Scientist: How does the starting minibinder sit on its target, a VWFA domain-containing protein from Mytilus?
Target, possibly a single domain: MVALPTRVCVQAATQIITVKQNDKPADIGFLLDESGSVGNHDFKSNLAFVTNFVDVFDIGDTTAKISLYAFHQEMGNGFYFNCCIDKESVKSSINKINYTSGGEDFEKALAFAKNNMFQKSNGMRDFSVKILLFFTDGRSSVQDGGKLLHQLGFIVYAVGVGNGVDIEQL
Starting binder: MKFFKGNAGLFETEEEYEEYMKKIKEKLEKGEEVFWIYHINTGELIPIDIDDPGAFLFYLDLIILQ

Computed backbone of the complex, before any changes:
């Protein structure tokens, strides 16, 4: 019998670890679902999450760079890694992103991340760690595209908002 | 520097972790929403307090950038 995904809840094992702070470069991309099922309020919450995320990192040419795009059935507004030189310019660019309702196309969005966002001509650095966070309302499954990106060396996370049962939709 | 690694990220002490997870549990019991973060390839699912995402962001910053 195949054990279906172990439901990871708030009870997982804990451990003490030792971590060294360092400033290795990372290219961190965000894809934000702006479909009608997400809605303006949740979309703004997702943008706030990204803003808080940016506050944690040192942004610059030798540290972290940020790219973000919203998407519905087409790619929406966003910015590439070469947009911005510091936290304030990144946050300013995030503040320009407005909600556009519509459908969704996760395959197109993931392809855009691979083929457009993570390109040297758009500010990606070959030597950096490549991280992609994509945001969903939990109504669409995470697909083979995320696993394909991981096979190409990306660290890929899905992020969502919910009150207790959305984790079963992944 | 030593940290306590839990589901929701890194904490300076086990007490901080337990308090954080208690807050998440209380929010879920009230029907309030939390962020969830899913690692595509490991299947790990991490609940994060919408109002305090820093433990996961701190974890990501320290672990990935090493």
């Amino acid at each position: 019998m195949v054990a279906l995904p172990t439901r990871v809840c708030v009870q997982a094992a804990t451990q003490i670890i030792t971590v060294k702070q360092n400033d290795k470069p990372a290219d961190i991309g965000f894809l934000l679902d702006e479909s009608g099922s997400v809605g303006n309020h949740d979309f703004k919450s997702n943008l706030a999450f990204v803003t808080n995320f940016v506050d944690v990192f040192d942004i610059g040419d030798t540290t972290a760079k940020i790219s973000l795009y919203a998407f519905h059935q087409e790619m929406g507004n966003g910015f590439y890694f070469n947009c911005c030189i510091d936290k304030e310019s990144v946050k300013s660019s995030i503040n320009k992103i407005n909600y556009t309702s519509g459908g969704e196309d996760f395959e197109k969005a993931l392809a855009f991340a691979k083929n457009n966002m993570f390109q040297k001509s758009n500010g990606m650095r070959d030597f950096s760690v490549k991280i992609l966070l994509f945001f969903t309302d939990g109504r669409s499954s995470v697909q083979d595209g995320g696993k394909l990106l991981h096979q190409l060396g990306f660290i890929v996370y899905a992020v969502g908002v919910g009150n207790g049962v959305d984790i079963e939709q992944l | 520097m030593k940290f306590f690694k839990g589901n929701a990220g890194l904490f300076e002490t086990e007490e901080e972790y337990e308090e954080y997870m208690k807050k998440i549990k209380e929010k879920l019991e009230k029907g309030e929403e939390v962020f969830w973060i899913y690692h595509i390839n490991t299947g790990e699912l991490i609940p994060i307090d919408i109002d305090d995402p820093g433990a996961f962001l701190f974890y990501l910053d320290l672990i990935i950038l090493q």

Colleague: Every structure and effect here comes from computer prediction, not measurement. The binder's first strand pairs with target Gln15, Ile17 and Val19. Binder residues 34 to 40 form backbone hydrogen bonds along target Val156 to Gly162. The binder's second helix covers a hydrophobic patch including target Phe49, Phe53, Phe57 and Tyr157.

Scientist: Tell me whether p.Glu32Gln with p.Leu65Asn affects binding.

Colleague: It doesn't appear to in the prediction, so the start remains the incumbent, our best so far. Position 32 only grazes the target either way. Leu65 rests against target Ala26 and Phe57, with a backbone hydrogen bond to Asn22. Polar Asn65 gives these up and the binder shifts, at no evident net cost.

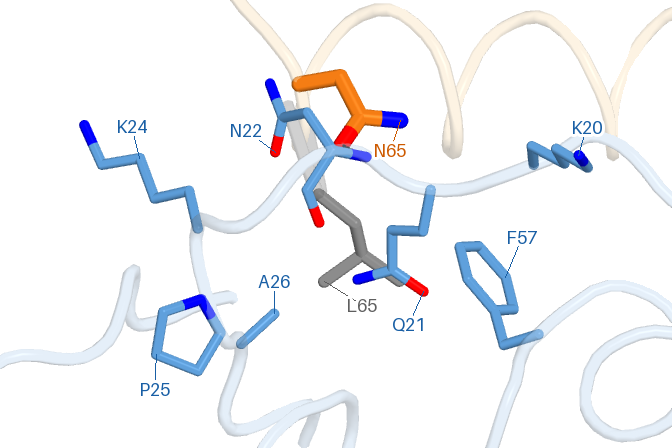
The p.Leu65Asn swap near target Lys20, Asn22, Ala26 and Phe57, with the old side chain gray, the new one orange and target residues blue. Each close-up shows one of several predicted models, with close polar atoms joined by dashes; the text goes by what most predictions agree on, which may be fewer bonds.

Scientist: What would you expect from p.Leu45Val with p.Leu60Phe?

Colleague: Expect roughly unchanged binding; the incumbent stays. Position 45 remains peripheral. Phe60 keeps leucine's contacts with target Phe53 and Tyr157 and adds Phe57 and Ile131. But binder Phe56 and Ile64 lose contacts, so the larger ring may just displace its neighbours.

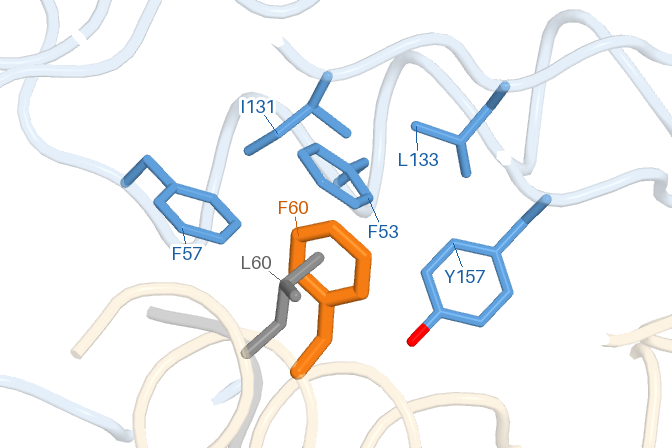
The p.Leu60Phe swap among target Phe53, Phe57, Ile131 and Tyr157.

Scientist: Would a mutant with p.Lys2Met and p.Ile24Arg bind better or worse than the incumbent?

Colleague: Worse, by prediction, with no reliable placement on the target. Lys2 only brushes target Ile16 to Thr18, and Ile24 has no consistent contact, so the interface doesn't explain it. Arginine might disturb the binder's own fold.

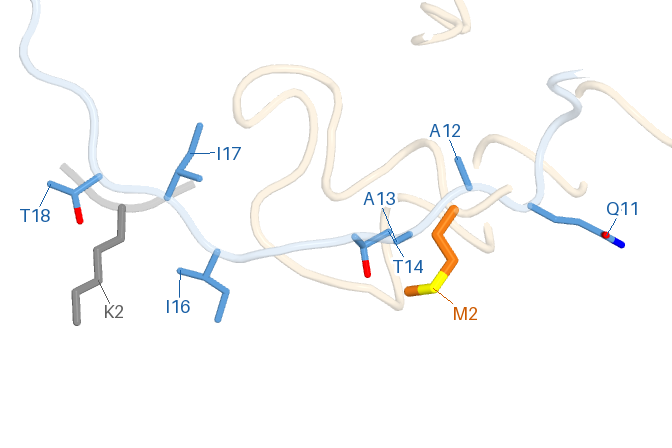
The p.Lys2Met swap, overlaid on the earlier pose, beside target Ile16, Ile17 and Thr18.

Scientist: Is the p.Leu62Phe mutant a tighter or a looser binder?

Colleague: Neither; predicted affinity is about the same, and we keep the incumbent. Leu62 leans on target Val19, whereas phenylalanine finds no lasting partner, and binder Leu65 loses its bond to target Asn22. Both contacts seem dispensable.

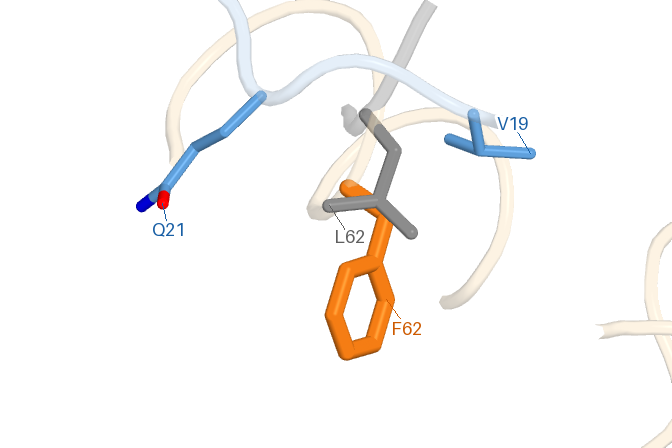
The p.Leu62Phe swap near target Val19 and Gln21.

Scientist: Tell me whether p.Ile40Ala, p.Phe56Leu and p.Phe58Tyr together affect binding.

Colleague: They seem to: predicted binding weakens, and the docking becomes uncertain. Ile40 fits against target Gly146, Lys147 and Val156, Phe56 meets target Tyr157, and Phe58 skims target Val56. Shrinking the first two plausibly removes useful hydrophobic surface, though no swap can be blamed individually.

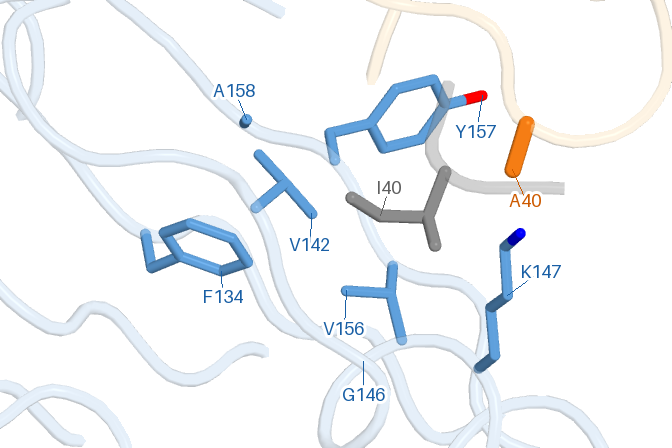
The p.Ile40Ala swap, overlaid on the earlier pose, near target Gly146, Lys147 and Val156.

Scientist: What would you expect from p.Asn7Met with p.His39Asp?

Colleague: Expect weaker binding, likely; no dependable complex emerges. Asn7 hardly reaches target Val10, while His39 lies against target Tyr157. Either the greasy loop residue or the new charge beside that ring could be responsible.

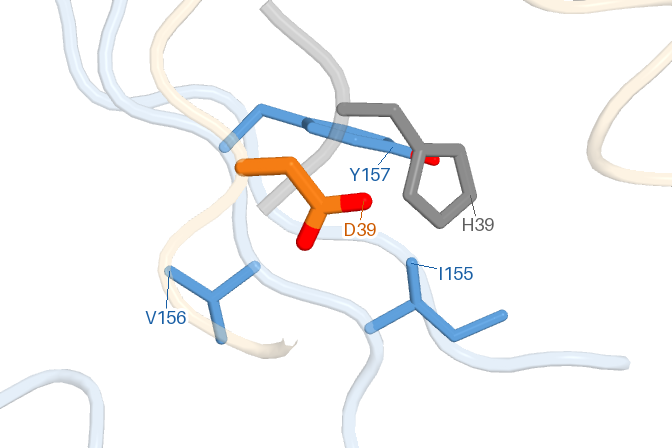
The p.His39Asp swap beside target Ile155, Val156 and Tyr157.

Scientist: Would p.Tyr38Glu with p.His39Asp bind better or worse?

Colleague: Better in the prediction, so both swaps enter the incumbent. Glu38 keeps tyrosine's backbone bond to target Ala158 and adds a salt bridge to Arg139 and a hydrogen bond to Gln143. Asp39 still touches target Tyr157, so aspartate is tolerable here. Matching an acid to that basic, polar patch is the likeliest benefit, although Glu38 isn't tested alone.

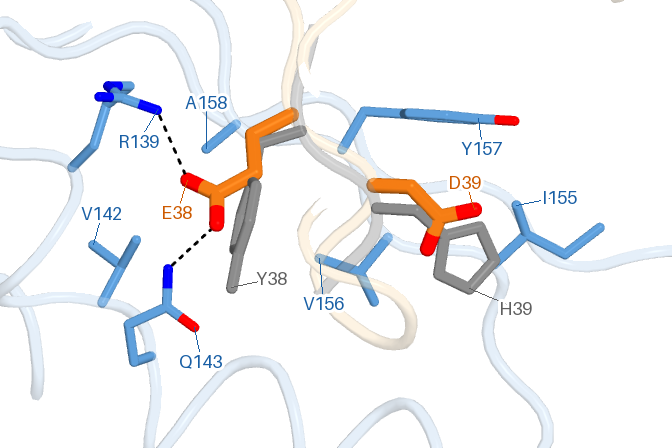
The p.Tyr38Glu and p.His39Asp swaps with target Arg139, Gln143, Tyr157 and Ala158.

Scientist: Is a mutant with p.Trp36Tyr, p.Phe58Asp and p.Leu65Ser tighter or looser?

Colleague: Much looser, as modelled, with no trustworthy binding position. Trp36 hydrogen-bonds to the backbone of target Gly160 and Gly162 and covers Val165 and Leu170, which a smaller ring may do poorly. Phe58 has no stable contact, and Leu65 bonds to target Asn22 through its backbone. Making both polar might unsettle their helix.

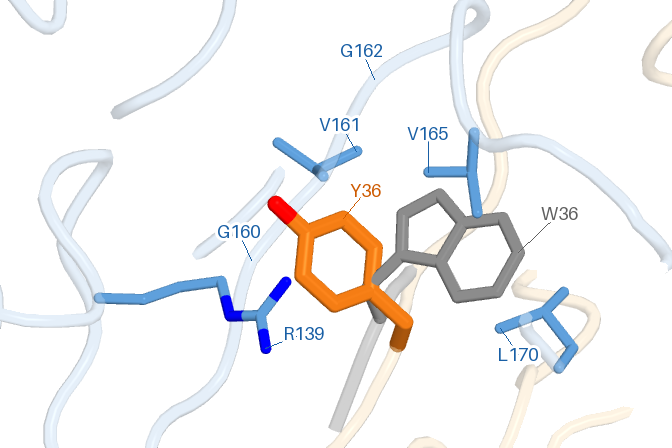
The p.Trp36Tyr swap near target Gly160, Gly162, Val165 and Leu170.

Scientist: Tell me whether p.Lys25Ile, p.Leu57Ala and p.Leu65Ile together affect binding.

Colleague: They seem to: predicted binding improves, and all three are carried forward. Position 25 moves from target Leu170 to Ile167, a suitable partner for isoleucine. Ala57 keeps target Phe53 and Val56 but releases Phe49 and Asn52, while binder Ile48 reaches target Phe49 and binder Pro53 gains target Phe53. Ile65 trades the bond to target Asn22 for hydrophobic contact with Ala26 and Ile131. The helix may settle more snugly, but credit belongs to the set.

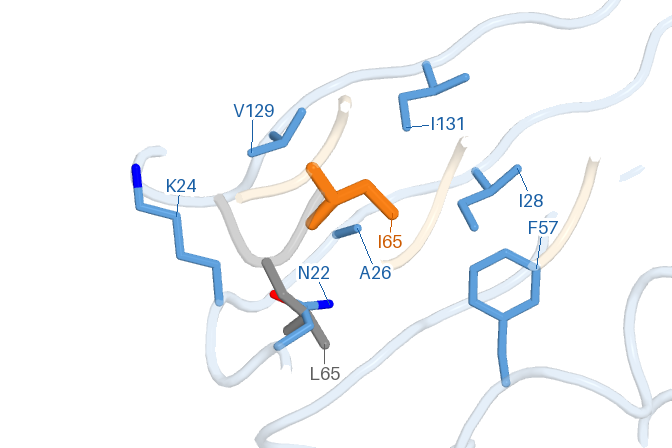
The p.Leu65Ile swap, with the old binder overlaid on the new pose, near target Asn22, Ala26 and Ile131.

Scientist: What would you expect from p.Leu28Phe?

Colleague: Expect much weaker binding. Phenylalanine touches target Asn163 and Ile167 just as leucine does, but binder Phe4 and Tyr17 lose target Thr14, and binder Met21 loses target Leu170. I infer that the rigid ring nudges this side of the binder away.

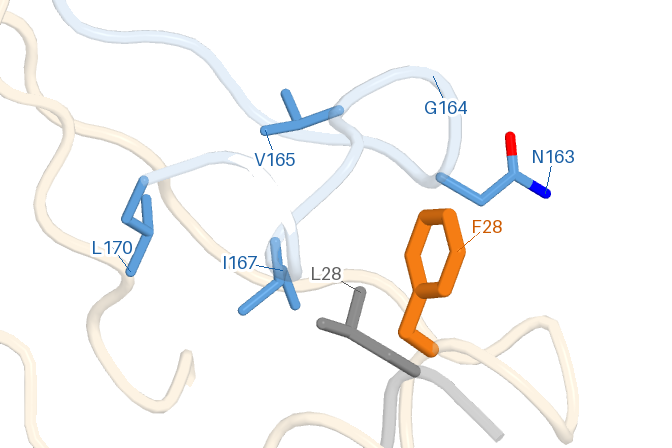
The p.Leu28Phe swap beside target Asn163 and Ile167.

Scientist: Would p.Ile65Gln bind better or worse?

Colleague: Neither; it is predicted to be about the same, so Ile65 stays. Glutamine leaves target Ala26 and Ile131 to hover by the Lys20 to Lys24 loop. The binder shifts, losing first-strand contacts while its Ile37 and Phe56 gain target Phe49, which may compensate. A hydrophobic residue at 65 looks optional.

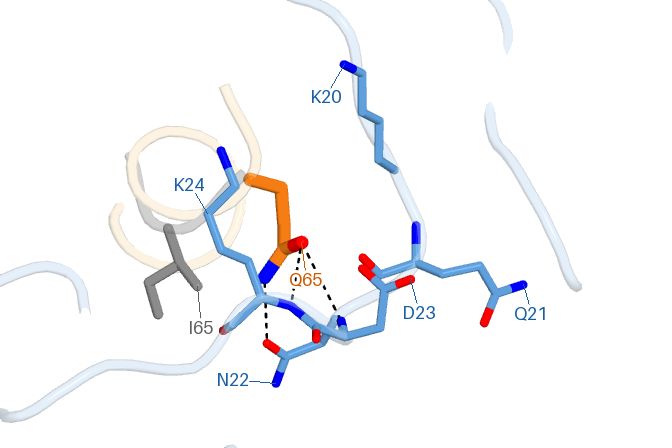
The p.Ile65Gln swap, with the old binder overlaid on the new pose, along target Lys20 to Lys24.

Scientist: Is a mutant with p.Val34Ala, p.Gly54Gln and p.Ile65Lys tighter or looser?

Colleague: Looser, by prediction. Ala34 retains the backbone bond to target Gly162, Gln54 gains contact with target Asn52 and Val56, and Lys65 exchanges hydrophobic contacts for a salt bridge to target Asp23. The binder shifts and loses first-strand contacts, but so does the Gln65 mutant, so the cause is unclear. A new salt bridge guarantees nothing.

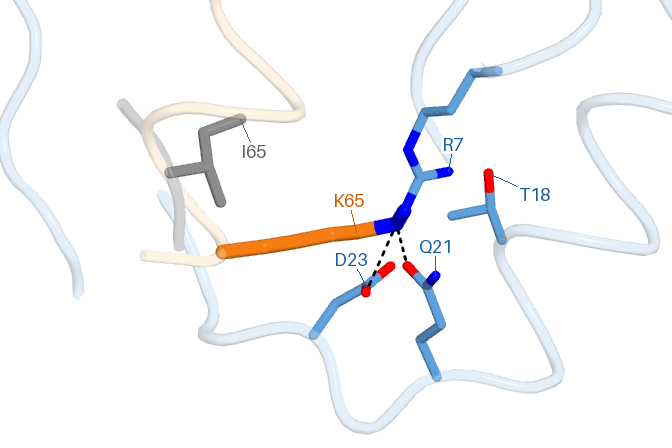
The p.Ile65Lys swap, with the old binder overlaid on the new pose, near target Gln21 and Asp23.

Scientist: Tell me whether p.Lys2Val, p.Phe4Tyr and p.Ile65Val together affect binding.

Colleague: They seem to: modelled binding weakens. Lys2 touches target Ile16, and Phe4 touches Thr14 and Ile16; neither replacement holds on. Shorter Val65 falls away from target Ala26 and Ile131. Since glutamine is tolerated at 65, I suspect the first-strand swaps more.

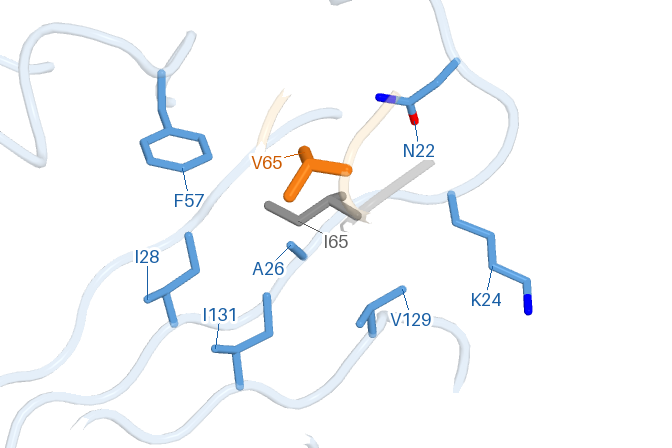
The p.Ile65Val swap near target Asn22, Lys24, Ala26 and Ile131.

Scientist: What would you expect from p.Phe4Leu with p.Phe35Val?

Colleague: Expect far weaker binding. Leu4 loses target Thr14 and Ile16. Phe35 spans target Asn46, Phe49, Val159 and Val161, whereas valine reaches only Phe49. The binder shifts and its Phe3 unpairs from target Ile17. The smaller side chains probably leave these surfaces underfilled.

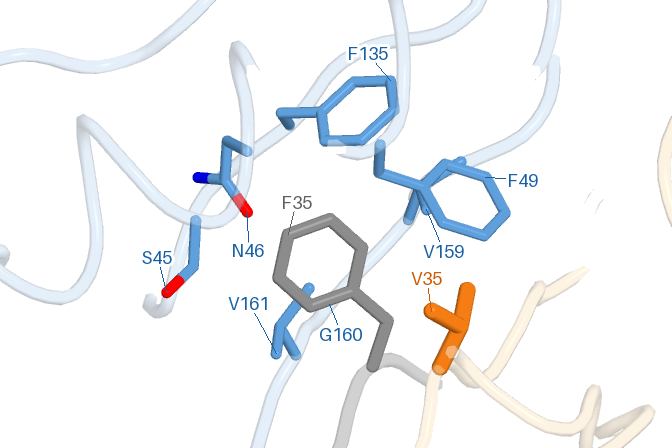
The p.Phe35Val swap among target Asn46, Phe49, Val159 and Val161.

Scientist: Would p.Ala57Trp bind better or worse?

Colleague: Worse, according to the prediction. Tryptophan adds target Phe57 to alanine's partners, Phe53 and Val56. However, binder Met21, Ile25 and Phe35 lose target Leu170, Ile167 and Val159, respectively. The bulky ring may act as a wedge, gaining locally while loosening the fit elsewhere.

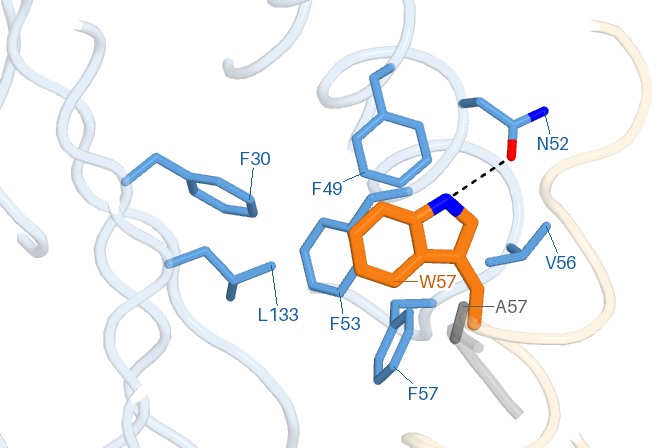
The p.Ala57Trp swap against target Phe53, Val56 and Phe57.

Scientist: Is a mutant with p.Phe35Trp, p.Leu45Glu and p.Ile64Phe tighter or looser?

Colleague: The prediction is looser. Trp35 covers much of phenylalanine's site, and Phe64 keeps target Ile155 while adding a backbone bond to Asn22. Glu45 forms a salt bridge with target Arg139, which leucine only skirts, but binder Glu38 loses its own. The acids may compete, and the larger rings may explain why binder Ile48 and Pro53 lose hydrophobic contacts.

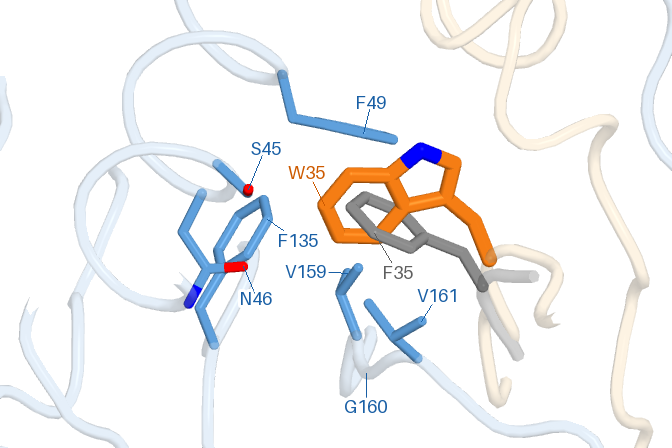
The p.Phe35Trp swap among target Ser45, Phe49, Val159 and Val161.

Scientist: Tell me whether p.Asn7Asp with p.Phe35His affects binding.

Colleague: It seems to: predicted binding weakens sharply. Asp7 loses asparagine's contact with target Ala12, and His35 retains only target Val161. The binder shifts, again losing first-strand contacts. A polar ring probably suits this hydrophobic site poorly, though Asp7 may contribute.

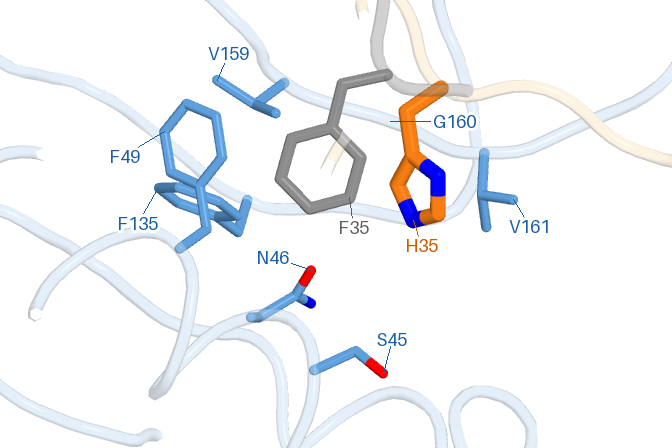
The p.Phe35His swap near target Phe49, Val159 and Val161.

Scientist: What would you expect from p.Leu28Glu?

Colleague: Expect stronger binding, probably, making this the incumbent. Leucine presses against target Asn163 and Ile167, while glutamate only brushes Ile167 and forms no salt bridge. Binder Ile50 gains target Phe49, though some contacts near the swap disappear. The contacts don't readily explain the gain; given phenylalanine's result, relief of crowding is plausible.

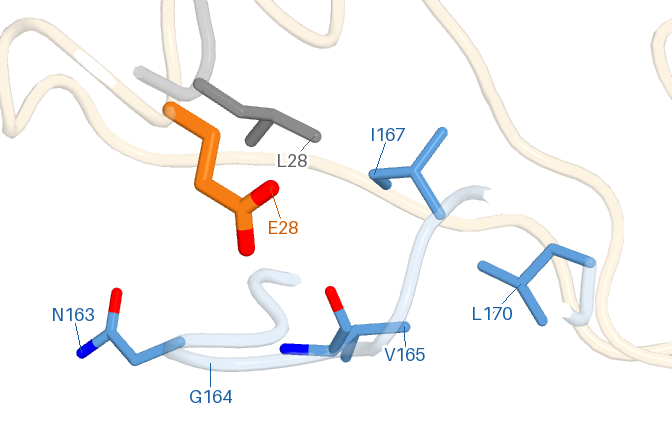
The p.Leu28Glu swap beside target Asn163 and Ile167.

Scientist: Which design comes out best overall?

Colleague: That one, carrying p.Lys25Ile, p.Leu28Glu, p.Tyr38Glu, p.His39Asp, p.Leu57Ala and p.Leu65Ile. It is predicted to bind far better than the start, with a confidently modelled interface.
Final binder: MKFFKGNAGLFETEEEYEEYMKKIIEKEEKGEEVFWIEDINTGELIPIDIDDPGAFAFYLDLIIIQ

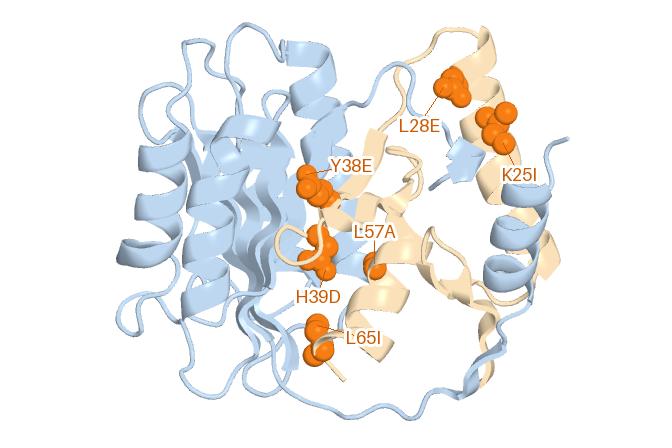
The final complex, with the target pale blue, the binder pale orange and side chains that differ from the start as orange spheres.

Scientist: So what does this target want from a binder?

Colleague: The predictions favor backbone pairing along target Gln15 to Val19 and Val156 to Gly162. On the binder, they favor keeping Phe4, Phe35, Trp36 and Ile40, although the evidence comes from combined swaps, and an acid at 38 facing target Arg139 and Gln143. Binder Pro53, Phe56 and Leu60 supply hydrophobic cover around target Phe53 and Tyr157, with a small residue at 57. Glutamate is preferred at 28, while 62 and 65 allow some variety.

They discourage large rings at 28 and 57, smaller or polar residues at 35, and perhaps a second acid competing for target Arg139. An added contact seems worthwhile only when the rest of the binder stays well seated.